Biochemist: Which surface does this antibody Fv cover on its target, a 3-hydroxyacyl-[acyl-carrier-protein] dehydratase from Chitinophaga?

The target sequence is MLENSFYTITQEERGDNSIAVTVRLDAGHSIFAGHFPGQPVVPGVCMMQIVKELLDKGTAQNTLLRHGSNIKFLNFIDPVKQPEVNITVQYVAQPDASWKVSANIRFGEIIFFKFQGNFISQTT

The starting binder is VH: QVQLVQSGAEVKKPGASVKVSCRASGYTFTFYFMHWVRQAPGQGLEWMGWSLAYFDFSNYTQKFQGRVTLTTDTSINTAYMELSRLRPDDTAVYYCARADENSRNYYQLAPWGQGTLVTVSS VL: QSVLTQPPSASGSPGQSVTISCTGTSNDIDDDNFVSWYQHHPGKAPKLMIYEDSKRPSGVPDRFSGSKSGNTASLTVSGLQAEDEADYYCNSEDDNSDVVFGGGTKLTVL

Folding the sequences together gives this model.
Amino acid sequence: MLENSFYTITQEERGDNSIAVTVRLDAGHSIFAGHFPGQPVVPGVCMMQIVKELLDKGTAQNTLLRHGSNIKFLNFIDPVKQPEVNITVQYVAQPDASWKVSANIRFGEIIFFKFQGNFISQTT
Amino acid sequence: QVQLVQSGAEVKKPGASVKVSCRASGYTFTFYFMHWVRQAPGQGLEWMGWSLAYFDFSNYTQKFQGRVTLTTDTSINTAYMELSRLRPDDTAVYYCARADENSRNYYQLAPWGQGTLVTVSS
Amino acid sequence: QSVLTQPPSASGSPGQSVTISCTGTSNDIDDDNFVSWYQHHPGKAPKLMIYEDSKRPSGVPDRFSGSKSGNTASLTVSGLQAEDEADYYCNSEDDNSDVVFGGGTKLTVL
Repeated sequence: MLENSFYTITQEERGDNSIAVTVRLDAGHSIFAGHFPGQPVVPGVCMMQIVKELLDKGTAQNTLLRHGSNIKFLNFIDPVKQPEVNITVQYVAQPDASWKVSANIRFGEIIFFKFQGNFISQTT
Repeated sequence: QVQLVQSGAEVKKPGASVKVSCRASGYTFTFYFMHWVRQAPGQGLEWMGWSLAYFDFSNYTQKFQGRVTLTTDTSINTAYMELSRLRPDDTAVYYCARADENSRNYYQLAPWGQGTLVTVSS
Repeated sequence: QSVLTQPPSASGSPGQSVTISCTGTSNDIDDDNFVSWYQHHPGKAPKLMIYEDSKRPSGVPDRFSGSKSGNTASLTVSGLQAEDEADYYCNSEDDNSDVVFGGGTKLTVL
């Protein structure tokens, strides 16, 4: 769980099948000591984990990534220079009880991350 | 220094399975995609799939769906490729390769393991 | 399924320059995808020579250069040396996030 450690949500908006947030990154987080010394960069897996955490919040479920059909890391995020980012997650229920997910991380016209994939629910 | 060390050569009969290991060191194993690529004699490089240990998750080409299993063991920083129902045309050198730390994308690969020859013959 | 198109062979004399092309569709090579290049000597592991279209990893000499224009990437090897004789592969990804390699180019140093 990265929420309230690696990042905090400062704004949140929900739609019927979407969640959009502004997050503030903790540039002092211990992850950055190893990634990378003297030049902090948000790890790609952390971007994916945030998408999963927002999906779980939006669906009120605990989900697992089943398939990543489009994964693009378009720009590095330096949390010192870019402490805030906007994240959107769109999700559509599928006939097999999975979620088709589309997500991005951006700030203004800069796109850092795009994701499309499928998650399964672990609930009940 | 980042290293990938693969298991030794294997000789198998058609219909058997093989499991190749790739032991990683010198980096945070769970943060990087691990790819598997093979090269049959006289052929080019053929991508098989990747695993991502952080999510315990893998992706395969359509060609290998149902025959390949990519797994990881984070307690020993090791990735595995298992190929079942082997055929003679599965004879190849099998490589593991990590996504490069200097690249923004998960598919630009460095380093590579030394390769594992798998020979399938009757 | 797409395969990036490379010439099957290329050659040059010591000290000369050779350019190897890698052509895909807009699904394989475009402004949003990165191309990498690998050198493969028989019996050794492949080695990353160029990443993000034109960048060199540490330890790769600057006589190796890469570029991309439209749906074509190029690897240029200048100041050819005997040890440059190898197979060279380009790679990218397709729209399904599958990794795609070119067919390979055998570079001969005459």

Structural biologist: It spans a largely hydrophobic patch around Val45 and Met48, a strand running from Leu65 to Phe73, and the loop from Leu74 to Phe76. Binder residues carry H: or L: for heavy or light chain, target residues have no prefix, and numbering is sequential along each chain. Every structure and binding outcome here is computed, not measured.

Biochemist: With the starting design as our template, what do H:Phe55Tyr and L:Ser97Ala do?

Structural biologist: Predicted binding is sharply reduced. H:Tyr55, in CDR-H2, keeps the phenylalanine's contacts with Met48 and Gln49 and adds hydrogen bonds, which may not repay the cost of taking its hydroxyl out of water. L:Ala97 retains a backbone bond to Ser69 but loses the serine's bonds to Asn70 and Ile71. Either change could be responsible.

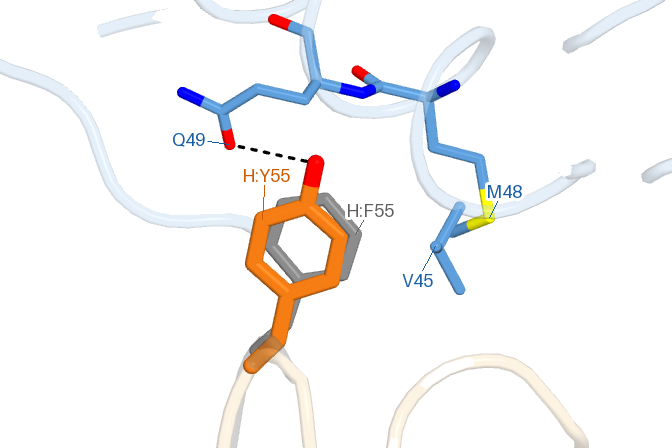
H:Phe55Tyr beside Val45, Met48 and Gln49, with the old side chain gray, the new one orange and target residues blue. Each close-up shows one of several predicted models, with close polar atoms joined by dashes; the description keeps to bonds found in a majority of the models.

Biochemist: What about H:Tyr54Phe with H:Arg104Val?

Structural biologist: Predicted affinity is higher, and this candidate becomes the template. H:Phe54 lies against Val45 and Gln49 as the tyrosine did. In CDR-H3, H:Val104 gives up arginine's hydrogen bonds to Leu74 and Asn75, but still touches Leu74 through Phe76 and adds Phe73. Both changes remove polar groups, which plausibly suits these greasy surfaces.

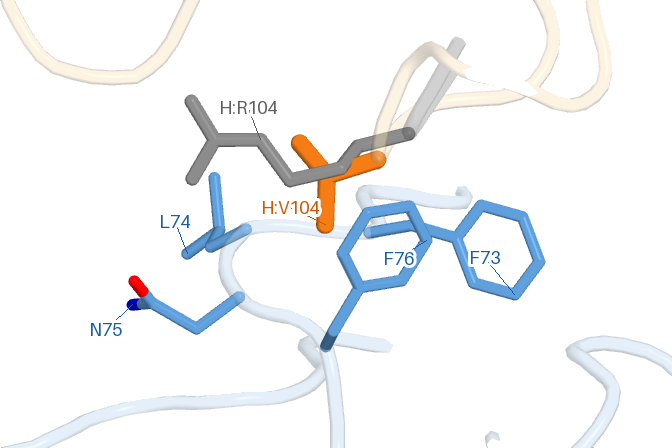
H:Arg104Val with Phe73, Leu74, Asn75 and Phe76.

Biochemist: And H:Thr28Ile with L:Asp30Gly?

Structural biologist: This candidate is more likely to bind, by the model, so both changes carry forward. In CDR-H1, H:Ile28 reaches Gly34, where threonine made no lasting contact. Glycine has no side chain, so it may leave room for a hydrophobic neighbor. L:30 stays clear of the target either way, though an indirect contribution is possible.

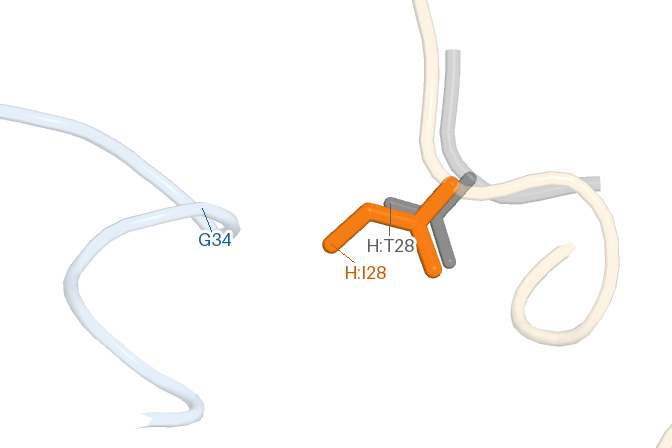
H:Thr28Ile next to Gly34.

Biochemist: How do H:Val104Ile and L:Glu93Tyr fare?

Structural biologist: Predicted binding is reduced, and the template stays. Isoleucine touches Leu74, Asn75 and Phe76 as valine does, while H:Phe33 and H:Asn105 lose Phe73, perhaps displaced by the extra bulk. In CDR-L3, L:Tyr93 still meets Lys72 but cannot form glutamate's salt bridge.

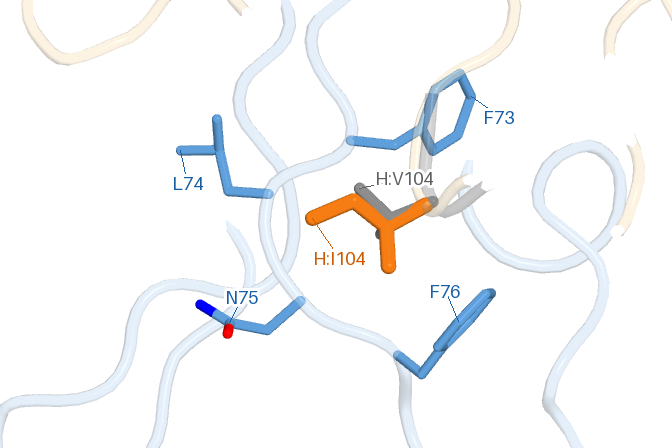
H:Val104Ile alongside Phe73, Leu74, Asn75 and Phe76.

Biochemist: Suppose the changes are H:Val104Asp and L:Asp95Gln.

Structural biologist: Predicted affinity is much lower, so neither is kept. H:Asp104 gains a hydrogen bond to the Phe76 backbone, but puts a charge among hydrophobic side chains, which is probably costly. L:Gln95 only grazes the strand, as aspartate did, and no longer approaches Lys72.

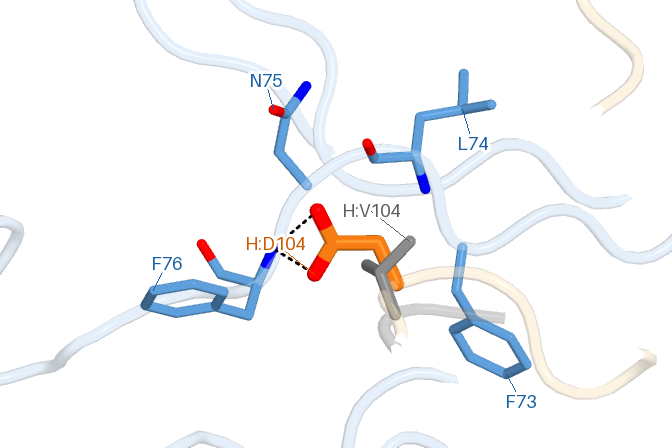
H:Val104Asp with Phe73, Leu74, Asn75 and Phe76.

Biochemist: What follows from H:Phe55Ile and H:Glu101Lys?

Structural biologist: The model makes this candidate less likely to bind, and it is dropped. The phenylalanine ring spans Val45, Met48 and Gln49, whereas isoleucine reaches only Met48, so hydrophobicity alone may be insufficient. H:101 touches Phe36 with either charge.

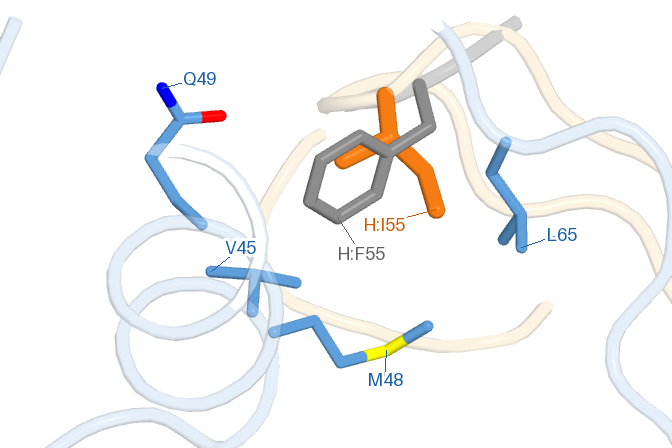
H:Phe55Ile near Val45, Met48, Gln49 and Leu65.

Biochemist: And L:Glu93Leu with L:Asn96Lys?

Structural biologist: Predicted binding is essentially unchanged, and the template stands. Leucine forfeits the Lys72 salt bridge, but L:Asp32 and L:Asn33 pick up contacts with that lysine and may compensate. L:96 merely brushes Ser69 before and after.

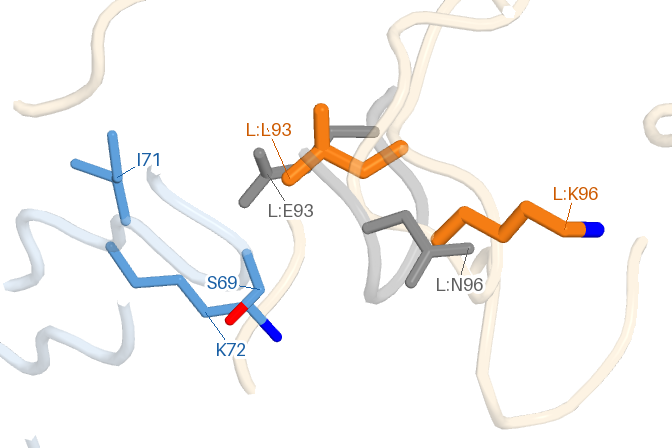
L:Glu93Leu and L:Asn96Lys with Ser69, Ile71 and Lys72.

Biochemist: What happens with H:Tyr106Phe and H:Gln108Ala?

Structural biologist: Predicted binding is improved, giving a new template. Tyrosine touched Phe73, and H:Phe106 lies against both Phe73 and Ile71. Shedding the hydroxyl may let the ring settle between these nonpolar side chains. H:108 has no persistent contact in either form, but its share cannot be separated.

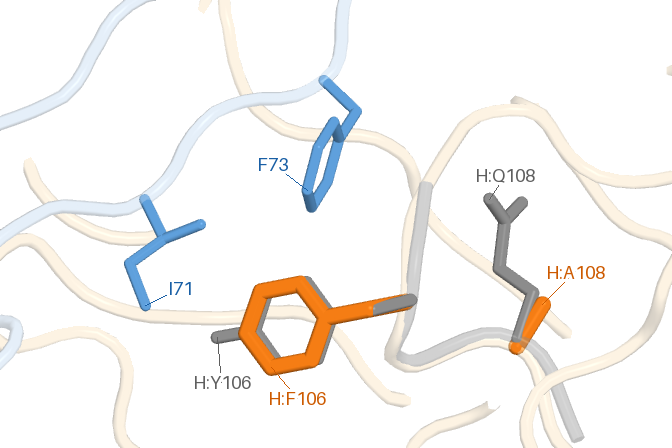
H:Tyr106Phe and H:Gln108Ala with Ile71 and Phe73.

Biochemist: How about H:Asn102Thr with L:Ser97Ala?

Structural biologist: Predicted affinity is about the same, so neither is adopted. H:102 only skims Phe76 either way, and L:Ala97 trades a hydrogen bond to the Ile71 backbone for nonpolar contact with that residue. Its tolerance here casts suspicion on H:Phe55Tyr in the first candidate, although the template differs.

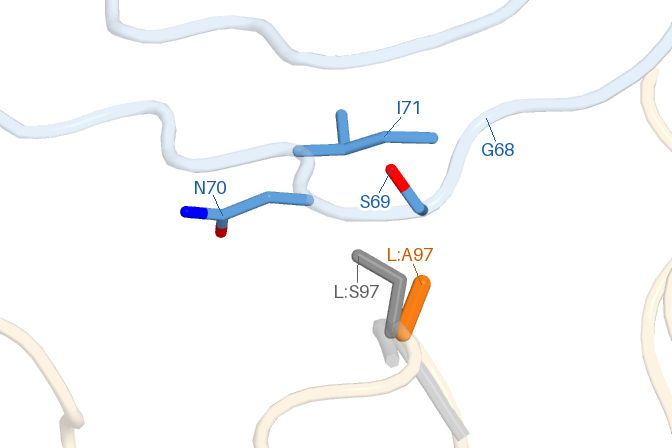
L:Ser97Ala beside Gly68, Ser69, Asn70 and Ile71.

Biochemist: What do H:Phe31Trp and H:Phe106Gly give?

Structural biologist: A candidate less likely to bind, by the model, and we keep the template. Tryptophan covers the same Ile31, His35, Pro43 and Val45 as phenylalanine, though H:Ile28 loses Gly34. Glycine gives up Ile71 and Phe73 altogether, probably leaving a gap where the ring sat.

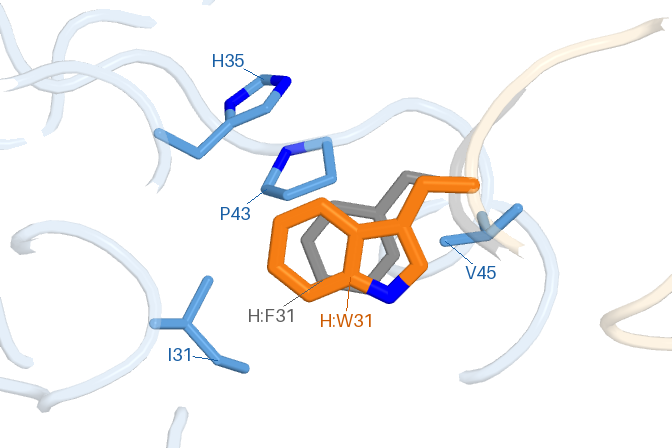
H:Phe31Trp among Ile31, His35, Pro43 and Val45.

Biochemist: And H:Val104Phe with L:Asp95Gly?

Structural biologist: Predicted affinity is lower, so both are discarded. The ring keeps Leu74 through Phe76 but misses Phe73, suggesting that it fits less well than compact valine. Glycine also removes the salt bridge that L:Asp95 makes with Lys72 in this template.

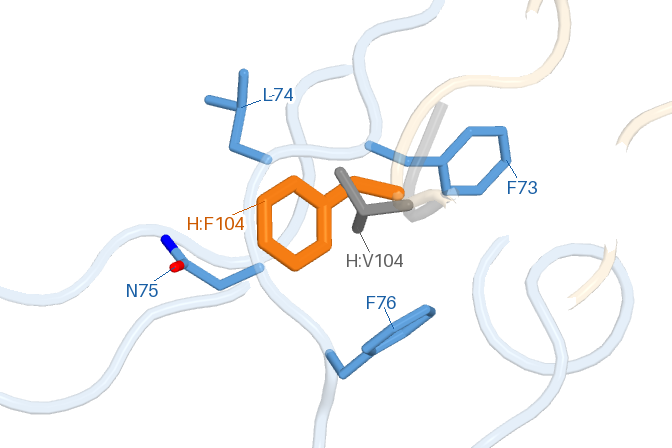
H:Val104Phe with Phe73, Leu74, Asn75 and Phe76.

Biochemist: Where do H:Phe55Arg and L:Asp95Glu leave us?

Structural biologist: With reduced predicted binding and the same template. Arginine hydrogen-bonds to Gln49 but abandons Val45 and Met48, apparently a poor exchange, and nearby H:Phe57 loses Arg66 and His67. L:Glu95 keeps the negative charge yet misses the Lys72 salt bridge.

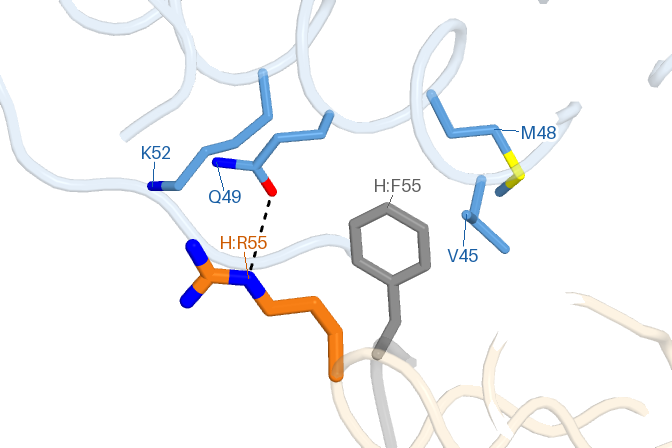
H:Phe55Arg near Val45, Met48, Gln49 and Lys52.

Biochemist: What about H:Ser103Met and L:Asn96Ser?

Structural biologist: This candidate is far less likely to bind, by the model, and is set aside. H:103 loses a faint touch on Phe76, while L:96 loses one on Gly68 and still grazes Ser69. Such marginal contacts don't explain so large a drop.

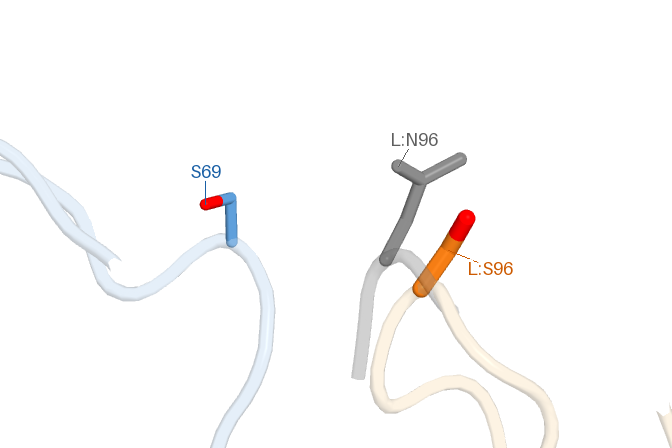
L:Asn96Ser next to Ser69.

Biochemist: And H:Phe57Gln with L:Ser97Tyr?

Structural biologist: Predicted binding holds level, so the template remains. Phenylalanine lay along Leu65, Arg66 and His67, whereas glutamine touches Leu65 and hydrogen-bonds to the backbone of Leu65 and Arg66. L:Tyr97 swaps the Ile71 bond for one to Asn70 and leans on Asn70 and Lys72. This strand seems to accept either polar or aromatic partners.

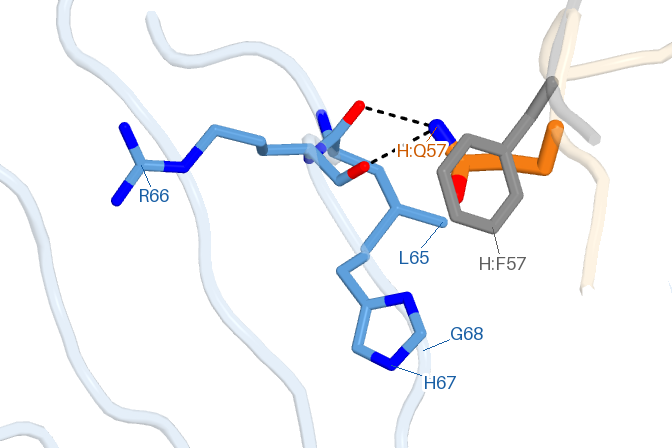
H:Phe57Gln along Leu65, Arg66, His67 and Gly68.

Biochemist: What is the effect of H:Ile28Leu with L:Asp95Glu?

Structural biologist: Predicted affinity is effectively unchanged, and neither carries forward. Leucine covers Gly34 as isoleucine does. L:Glu95 again lacks the salt bridge, while L:Asp32 gains contact with Lys72. That bridge looks dispensable, which points toward H:Phe55Arg as the liability in the earlier pairing.

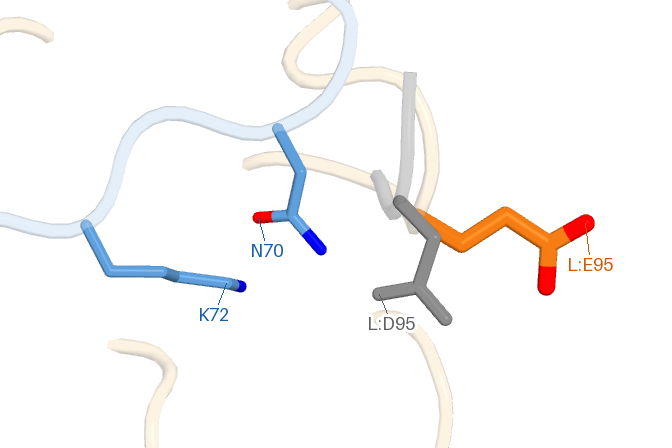
L:Asp95Glu with Asn70 and Lys72.

Biochemist: How do H:Leu52Val and H:Val104Asn compare with the template?

Structural biologist: Predicted binding is greatly reduced, so we pass over them. H:Leu52 rests against Val45 and Met48, but the shorter valine scarcely reaches Val45. H:Asn104 bonds to the Phe76 backbone, as aspartate did, and loses Phe73. Both changes probably weaken hydrophobic contact.

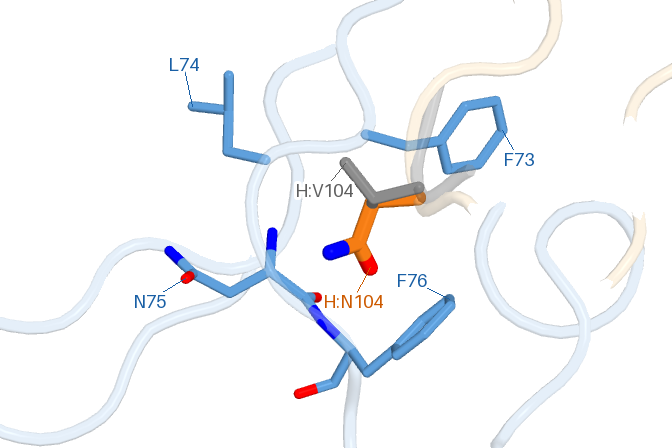
H:Val104Asn beside Phe73, Leu74, Asn75 and Phe76.

Biochemist: And H:Ile28Glu with H:Phe55Asp?

Structural biologist: Predicted affinity is lower, and the template is retained. H:Glu28 leaves Gly34, and H:Asp55 loses Val45 and Met48, only brushing Gln49 and Leu64. H:Phe31 and H:Phe57 shed contacts too. Carboxylates presumably prefer water to these surfaces.

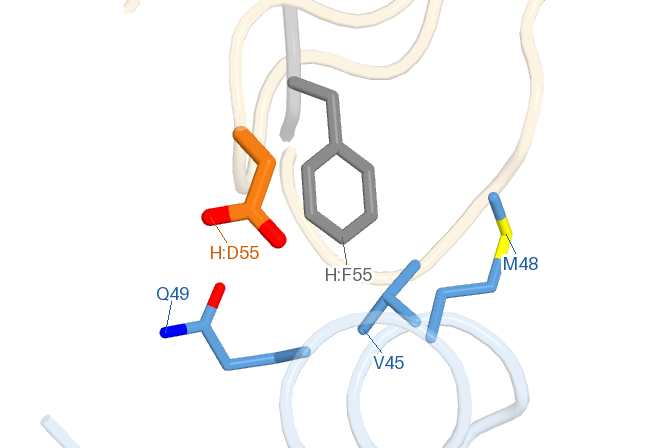
H:Phe55Asp near Val45, Met48 and Gln49.

Biochemist: Which design comes out best overall?

Structural biologist: The template carrying H:Thr28Ile, H:Tyr54Phe, H:Arg104Val, H:Tyr106Phe, H:Gln108Ala and L:Asp30Gly. Its predicted binding is greatly improved over the start, and its interface is modelled with confidence.

Its sequence is VH: QVQLVQSGAEVKKPGASVKVSCRASGYIFTFYFMHWVRQAPGQGLEWMGWSLAFFDFSNYTQKFQGRVTLTTDTSINTAYMELSRLRPDDTAVYYCARADENSVNFYALAPWGQGTLVTVSS VL: QSVLTQPPSASGSPGQSVTISCTGTSNDIGDDNFVSWYQHHPGKAPKLMIYEDSKRPSGVPDRFSGSKSGNTASLTVSGLQAEDEADYYCNSEDDNSDVVFGGGTKLTVL

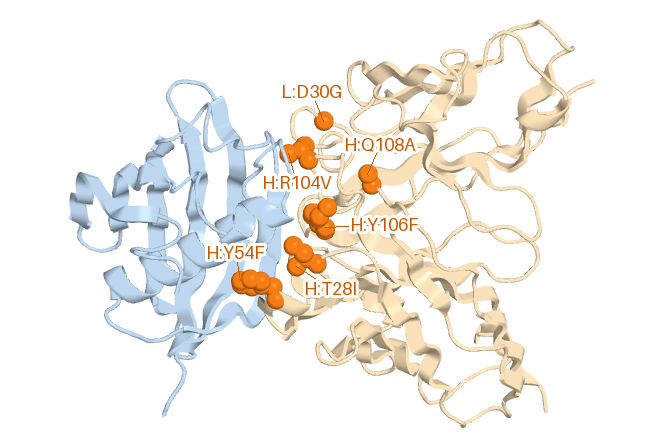
The whole final complex, with the target pale blue, the binder pale orange and side chains that differ from the start as orange spheres.

Biochemist: So what does this target want from a binder?

Structural biologist: The predictions favor well-fitted hydrophobic side chains on the heavy chain, though paired changes make individual preferences inferences. H:Phe31, H:Leu52, H:Phe54 and H:Phe55 surround Val45, with H:Leu52 and H:Phe55 also covering Met48. H:Trp50, H:Phe33 and H:Phe106 cover Ile71 and Phe73. Compact valine suits H:104 against Phe73 through Phe76, and isoleucine or leucine suits H:28 over Gly34.

The light chain supplies polar contacts: L:Glu93 and L:Asp95 pair with Lys72, L:Asp32 with Lys114, and L:Ser97 with the Ile71 backbone. L:93, L:95 and L:97 each tolerate some substitution, as does H:57.

The predictions argue against replacing H:Phe55, making H:104 larger or polar, shortening H:Leu52, or removing the ring at H:106. Above all, they discourage putting polar groups on the hydrophobic patches, even where a new hydrogen bond forms.